# Side-chain preferences of a minibinder for the lactose-specific IIA component

The target is the lactose-specific IIA component of the phosphotransferase system (PTS) from Lactobacillales: MELGISRDQLTTISMNVILHAGNARDLNMSALDMLAKSDKDYDEIKRKMDSARKEINQAHKLQTDMIQLEANDKEVPFSVLFIHAQDTLMTITSEVMMTEKIVTILKNLEE

The starting design is an 87-residue minibinder: SPNSPAGRVRQALVEKAKAHLRKDEFEAALEVIQEVYDFDPKNSLDGLIEAFSFVSELLDGETDPEKLSALFAVADKIARLRRKAKQ

Backbone model:
Amino acid sequence: MELGISRDQLTTISMNVILHAGNARDLNMSALDMLAKSDKDYDEIKRKMDSARKEINQAHKLQTDMIQLEANDKEVPFSVLFIHAQDTLMTITSEVMMTEKIVTILKNLEE
Amino acid sequence: SPNSPAGRVRQALVEKAKAHLRKDEFEAALEVIQEVYDFDPKNSLDGLIEAFSFVSELLDGETDPEKLSALFAVADKIARLRRKAKQ
Repeated sequence: MELGISRDQLTTISMNVILHAGNARDLNMSALDMLAKSDKDYDEIKRKMDSARKEINQAHKLQTDMIQLEANDKEVPFSVLFIHAQDTLMTITSEVMMTEKIVTILKNLEE
Repeated sequence: SPNSPAGRVRQALVEKAKAHLRKDEFEAALEVIQEVYDFDPKNSLDGLIEAFSFVSELLDGETDPEKLSALFAVADKIARLRRKAKQ
């Protein structure tokens, strides 16, 4: 079985996944800070959450590209860093989902 | 350029970060990685990528949970500084 990606390319993908996941976390934390205020701007909060989802989607696209290489019988080198990148992405995805639920709950309580 | 006075300082900082990482001196490595960015933010990208690749190599050979956690923190810092360097 031949390599479908070099170790250097995998390292670059891992860095980009971590970067996009970090951007999503920063946006999500900013939205949570706004939710903690009494004069919440829900339009701005939604804009931040939409941007966080766009960052998550960029990271997922990089992950999907790697899955496609394996599906085409190409070998992907073992990388602890790539595993960490995937775990980071999933953790931040869960944080964003929970923030979206908090927004829904607060809106329902204010109605 | 890598042979300019600034290029030689950037490479020396990258090598200093690697030396700290080899010795498991993770807090010192984090400080030096910040210096890679702070010295010349616009031209820090290549050095940050080199440091990131070195962390990746160390991670593949590491089994100690505390060292893995510290190396992940270094990788995360490098990625965040790379974001700033591209802005």

The site comprises a helical stretch of the target from Arg7 to Asp26 and a second segment from Phe78 to His84. Met15, Ile18, Leu19, Val80 and Leu81 offer nonpolar surface to helices 3 and 4 of the binder. All structures and outcomes here are computed predictions, untested by experiment. Each variant is built on and compared with the reference, the best design so far. Mutated residues belong to the binder, and their contact partners to the target.

## 1. Positions 52 and 82

Phenylalanine 52, lying against target Thr11, Met15 and Leu81 from helix 3, is mutated to methionine. In helix 4, arginine 82, which touches Met15 and hydrogen-bonds to Asn16, becomes isoleucine. Predicted binding improves greatly, and this variant becomes the reference. Met52 keeps Met15 and Leu81, while Ile82 covers Met15 and Leu19. Less bulk at 52 and a nonpolar residue at 82 may both contribute.

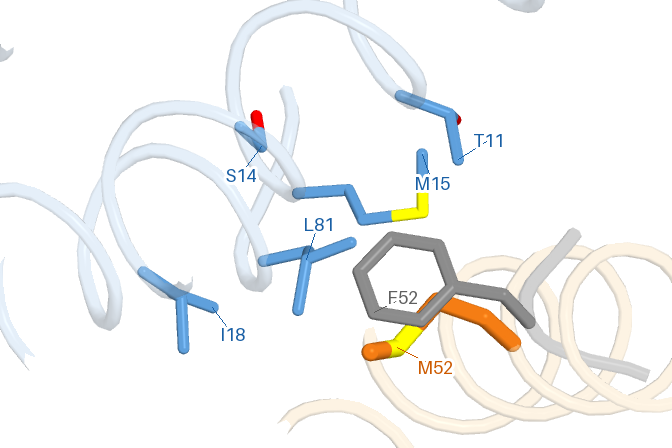
Phenylalanine 52 to methionine beside Thr11, Met15 and Leu81, with the old side chain gray, the new one orange and target residues blue. These views use one predicted model apiece and draw its polar contacts as dashes; the discussion ignores those that don't recur across predictions.

## 2. Positions 68 and 83

In helix 4, leucine 68, which grazes target Val80, becomes phenylalanine. Arginine 83, which contacts Leu19, Gly22 and Asn23 and forms a salt bridge with Asp26, becomes tryptophan. The predicted outlook for binding is negative. Phe68 rests on Val80, Trp83 keeps only Leu19, and binder Ile49 and Ile82 lose Met15 and Leu19, respectively. Either ring may disturb neighbouring packing.

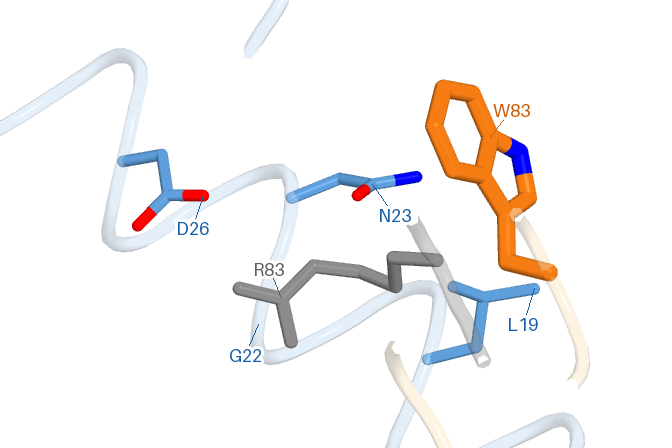
Arginine 83 to tryptophan, with target Leu19, Gly22, Asn23 and Asp26.

## 3. Position 56

Serine 56, seated against target Leu81 from helix 3, is mutated to isoleucine. This variant is predicted to bind far more weakly than the reference. No reliable bound arrangement emerges, possibly because a branched side chain does not fit here.

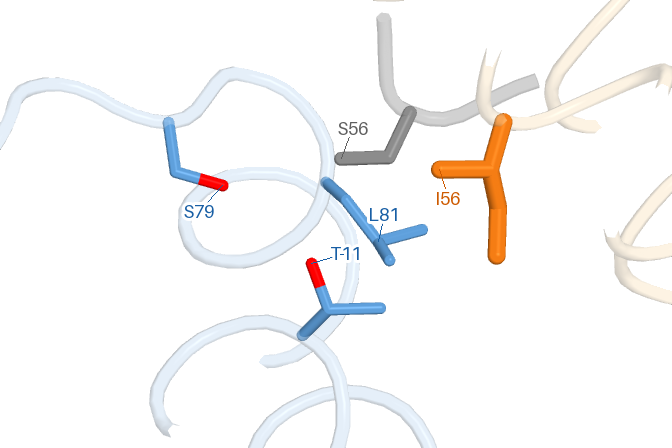
Serine 56 to isoleucine, with target Thr11, Ser79 and Leu81.

## 4. Position 60

Aspartate 60 in helix 3, which pairs with target Arg7 and hydrogen-bonds to the Val80 backbone, becomes glutamate. Computed affinity is diminished. Glu60 preserves these interactions and also touches Ser79, so lost contacts do not explain the result. The longer side chain may reach the same partners less comfortably.

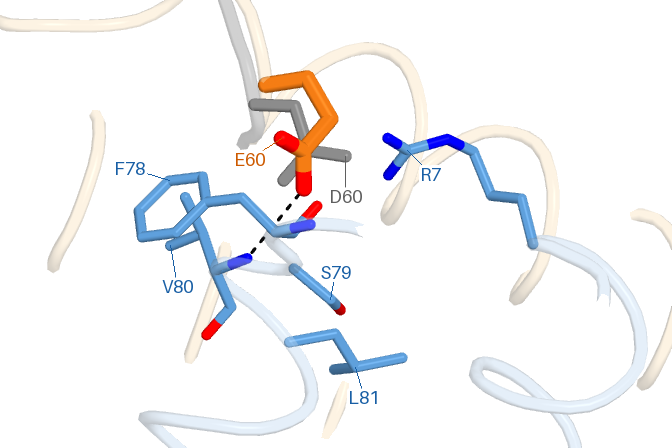
Aspartate 60 to glutamate, with target Arg7, Ser79 and Val80.

## 5. Positions 72 and 79

In helix 4, phenylalanine 72, against target Val80 and His84, becomes asparagine, and alanine 79, against Ile18, becomes glycine. The pair is a downgrade to predicted binding. Asn72 retains only His84, and Gly79 merely brushes Leu19. Both mutations remove nonpolar surface, and glycine may also loosen the helix.

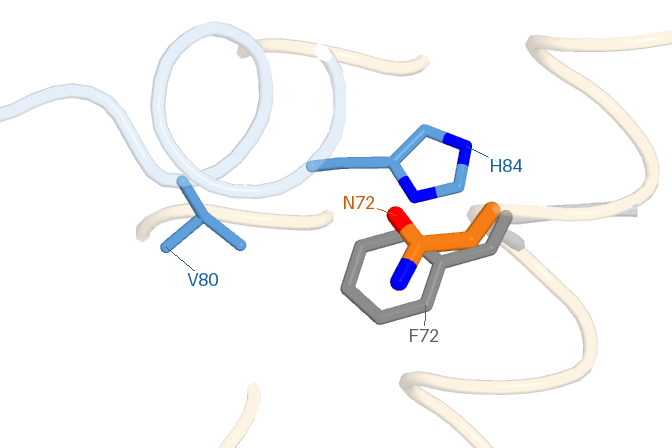
Phenylalanine 72 to asparagine, with target Val80 and His84.

## 6. Positions 72 and 79

Phenylalanine 72 to threonine and alanine 79 to tryptophan alter the same contacts with target Val80, His84 and Ile18. Binding is expected to be severely compromised. The binder cannot be placed with confidence. Tryptophan may overfill the space that alanine occupies, although losing the ring at 72 could also matter.

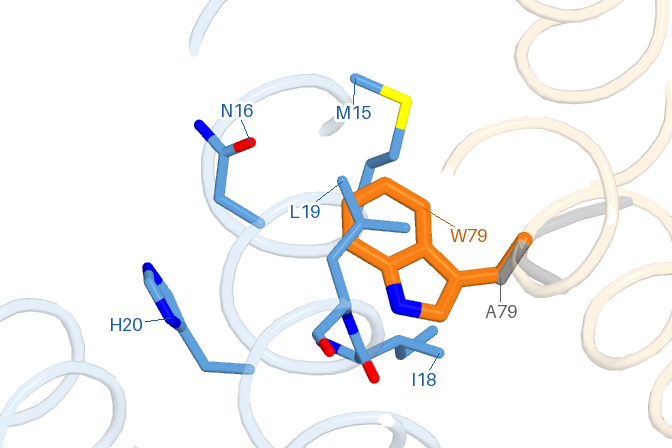
Alanine 79 to tryptophan, overlaid on the reference pose, with target Met15, Ile18 and Leu19.

## 7. Positions 72 and 83

Phenylalanine 72, on target Val80 and His84, becomes glutamate, and arginine 83, reaching from Leu19 to Asp26, becomes threonine. When these mutations are introduced, modelled binding weakens. Glu72 keeps only His84 and Thr83 only Leu19, which binder Ile82 no longer touches. A carboxylate may be a poor substitute for a ring beside nonpolar Val80, but its effect is not isolated.

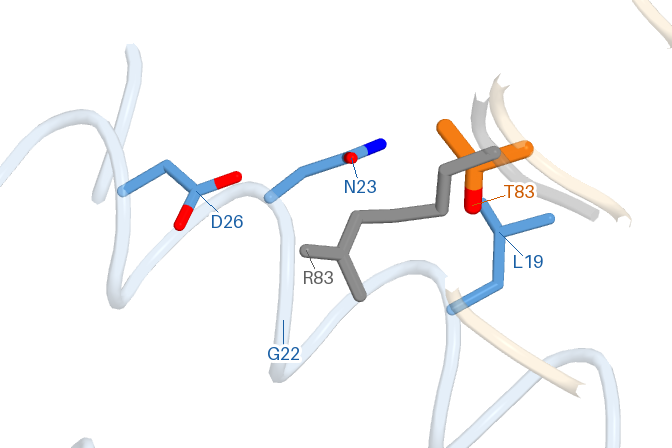
Arginine 83 to threonine, with target Leu19, Gly22, Asn23 and Asp26.

## 8. Position 52

Methionine 52, in contact with target Met15 and Leu81, is mutated to alanine. The predicted effect on binding is positive, and the variant becomes the reference. Ala52 touches only Met15. Binder Ile78 replaces Ile49 against that residue, and binder Lys86 gains a hydrogen bond to Asn16. A small side chain here may let helix 4 settle more favourably.

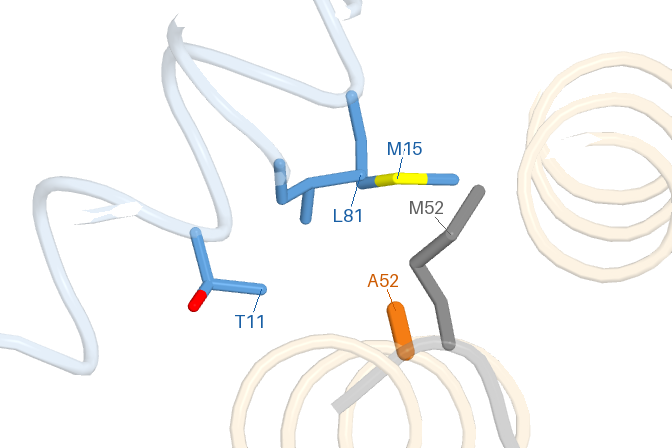
Methionine 52 to alanine, with target Thr11, Met15 and Leu81.

## 9. Positions 52 and 72

Alanine 52, on target Met15, becomes glutamine, and phenylalanine 72, on Val80 and His84, becomes leucine. The variant is a far weaker binder in the prediction. Gln52 still meets Met15, but Leu72 loses Val80, binder Ile78 and Ile82 leave Met15, and the Lys86 hydrogen bond disappears. Renewed bulk at 52 may unseat helix 4, compounding the loss of the ring.

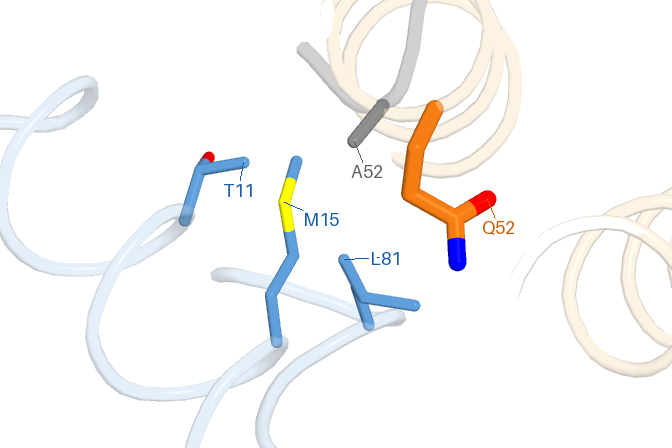
Alanine 52 to glutamine, with target Thr11, Met15 and Leu81.

## 10. Position 75

Alanine 75 in helix 4, just within reach of target Met15 and Leu81, becomes isoleucine. Predicted affinity falls below that of the reference. Ile75 engages these residues, but binder Ile82 loses Met15 and Lys86 loses Asn16. Filling this space seems to cost contact farther along the helix.

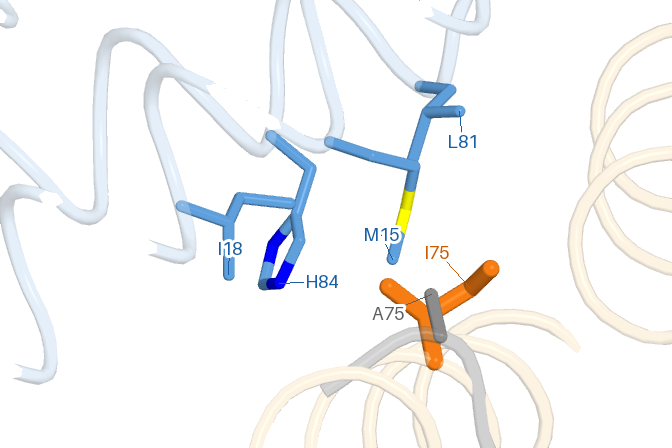
Alanine 75 to isoleucine, with target Met15, Ile18, Leu81 and His84.

## 11. Positions 53 and 56

Serine 53, which skims target Asp8 and Thr11, and serine 56, against Leu81, both become asparagine. This amounts to a large downgrade in computed binding. Asn53 contacts Asp8 and hydrogen-bonds to Thr11, while Asn56 keeps Leu81 and hydrogen-bonds to Thr11 and Ser79. These gains do not explain the decline, but crowding at 56 would agree with variant 3.

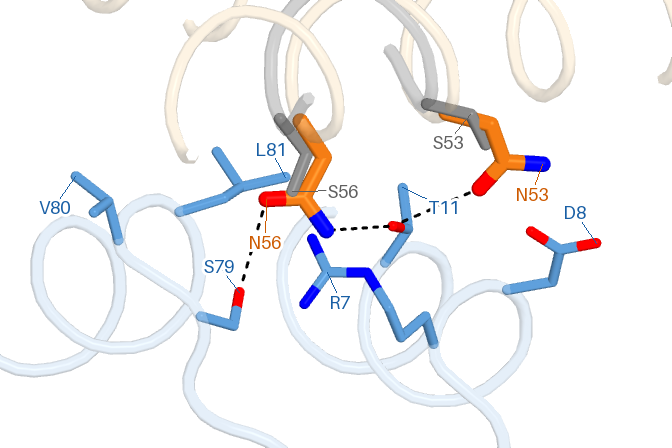
Serines 53 and 56 to asparagine, with target Asp8, Thr11, Ser79 and Leu81.

## 12. Positions 59 and 83

Leucine 59 in helix 3, against target Val80 and Leu81, becomes threonine, and arginine 83, contacting Leu19, Asn23 and Asp26, becomes lysine. Binding would be expected to suffer. Thr59 loses Leu81, Lys83 lacks the Asp26 salt bridge, and binder Lys86 releases Asn16. Poorer nonpolar coverage at 59 is a plausible cause, though the mutations are not separated.

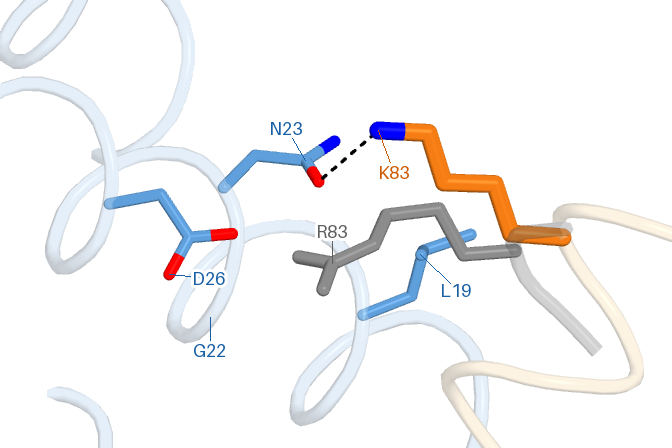
Arginine 83 to lysine, with target Leu19, Asn23 and Asp26.

## 13. Positions 72 and 83

Phenylalanine 72, on target Val80 and His84, becomes tyrosine, and arginine 83, engaging Leu19, Asn23 and Asp26, becomes glycine. With these mutations predicted binding improves, and both pass into the reference. Tyr72 keeps His84 alone, Gly83 scarcely reaches Leu19, and binder Ala79 now meets Leu19. The salt bridge from 83 thus appears dispensable, and removing the side chain may allow a closer approach.

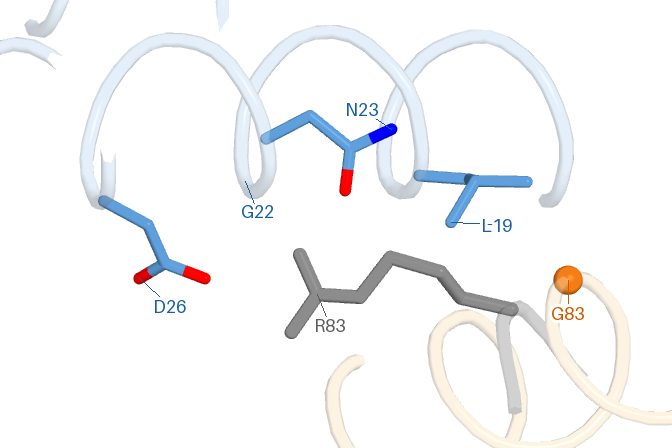
Arginine 83 to glycine, with target Leu19, Gly22, Asn23 and Asp26.

## 14. Positions 1 and 72

Serine 1, a loop residue without lasting target contact, becomes asparagine, and tyrosine 72, on His84, returns to phenylalanine. The predicted outlook is neutral, and the reference stands. Asn1 remains unengaged, and Phe72 adds Val80. Either ring seems adequate, which suggests that glycine 83 accounts for the preceding gain.

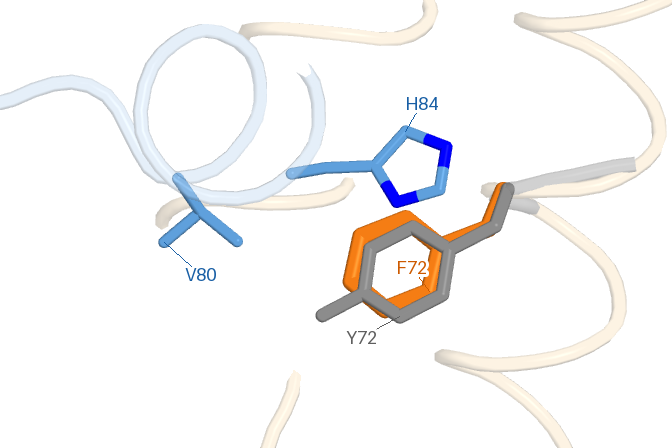
Tyrosine 72 to phenylalanine, with target Val80 and His84.

## 15. Positions 49 and 72

Isoleucine 49 in helix 3, lightly touching target Thr12, becomes tyrosine, and tyrosine 72, on His84, again becomes phenylalanine. The variant roughly matches the reference in modelled binding and is not carried forward. Tyr49 lies against Thr12 and Met15, and Phe72 regains Val80, but this extra contact apparently adds little.

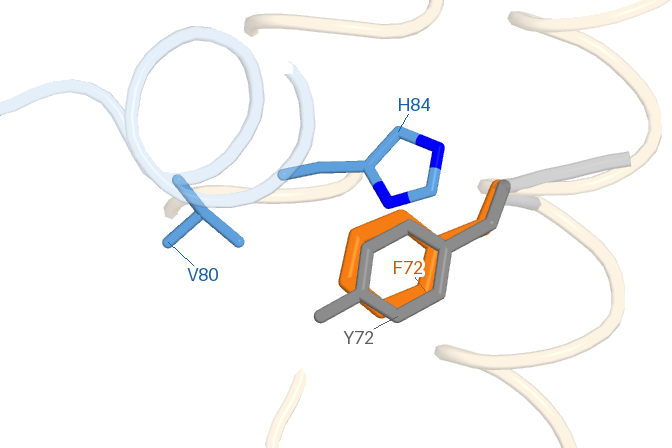
Tyrosine 72 to phenylalanine in this variant, beside target Val80 and His84.

## 16. Position 53

Serine 53, in marginal contact with target Asp8 and Thr11, is mutated to asparagine alone. Predicted affinity is retained, and the reference is unchanged. Asn53 hydrogen-bonds to these residues, perhaps merely replacing bonds to water. Although the background differs, this points to position 56 as the liability in variant 11.

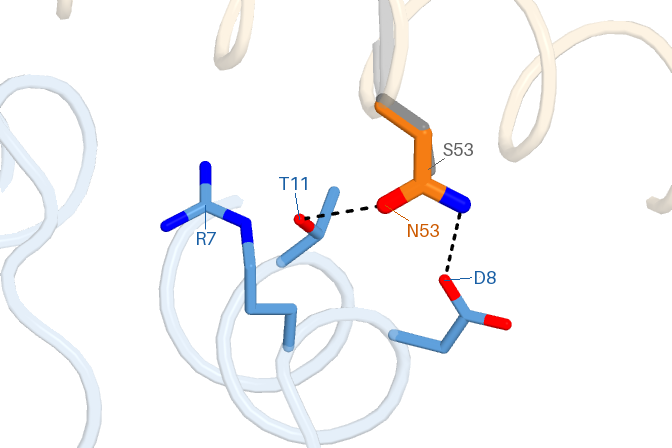
Serine 53 to asparagine, with target Arg7, Asp8 and Thr11.

## 17. Positions 52 and 59

Alanine 52, on target Met15, becomes serine, and leucine 59, on Val80 and Leu81, becomes phenylalanine. Together they are a steep downgrade to predicted binding. Each keeps its partners and binder Ser56 gains a hydrogen bond to Thr11, but binder Asp60 loses its bond to the Val80 backbone. The ring may displace Asp60, and serine may suit nonpolar Met15 less well.

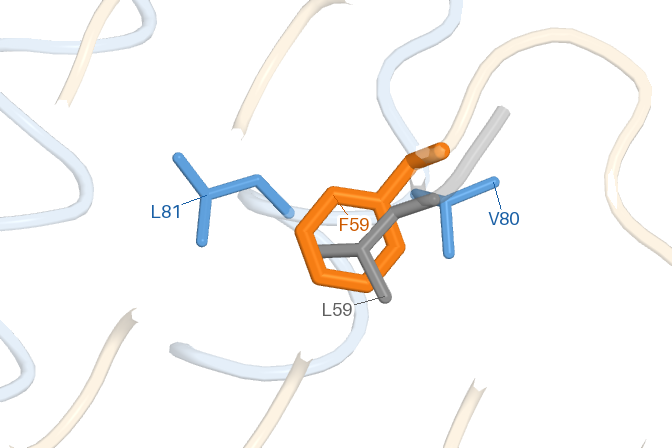
Leucine 59 to phenylalanine, with target Val80 and Leu81.

## 18. Positions 59 and 80

Leucine 59, on target Val80 and Leu81, becomes tyrosine, and arginine 80 in helix 4, paired with target Asp26, becomes alanine. Binding is expected to be greatly impaired. No dependable complex is obtained, so crowding at 59 and removal of the salt bridge both remain possible causes.

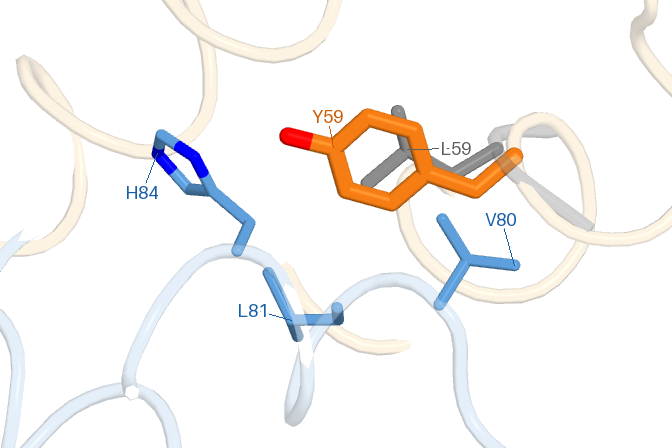
Leucine 59 to tyrosine, with target Val80, Leu81 and His84.

## The resulting design and the preferences of the site

Variant 13 is the best overall, with a confidently modelled interface and far better predicted binding than the start. It carries Ala52, Tyr72, Ile82 and Gly83: SPNSPAGRVRQALVEKAKAHLRKDEFEAALEVIQEVYDFDPKNSLDGLIEAASFVSELLDGETDPEKLSALYAVADKIARLIGKAKQ

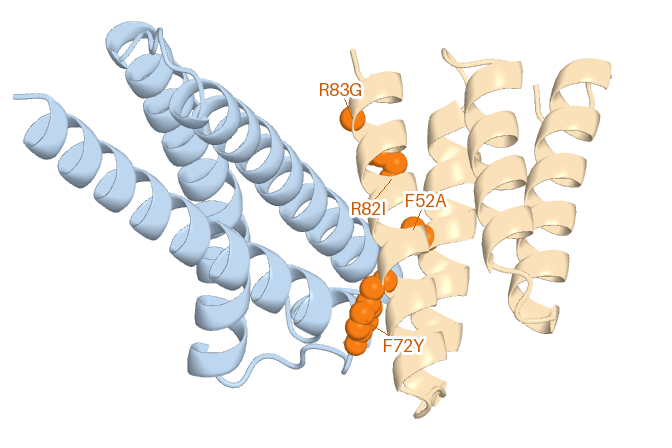
The final complex, with the target pale blue, the binder pale orange and side chains that differ from the start as orange spheres.

The predictions favour compact nonpolar residues around target Met15, Ile18 and Leu19, supplied by binder Ala52, Ile78, Ala79 and Ile82. They also favour small residues at 56, 75 and 83, leucine at 59 against target Val80 and Leu81, and phenylalanine or tyrosine at 72 against His84. Aspartate is preferred to glutamate at 60, where it links target Arg7 and the Val80 backbone. Binder Asp76, Arg80 and Lys86 add polar contacts to His84, Asp26 and Asn16, respectively, although none is tested alone.

The changes to avoid are added bulk at 52, 56 and 75 and, on the evidence of paired mutations only, rings at 59 or 79 and loss of the ring at 72. On this surface, the predictions appear to reward a close fit of the helices more than additional side-chain contacts.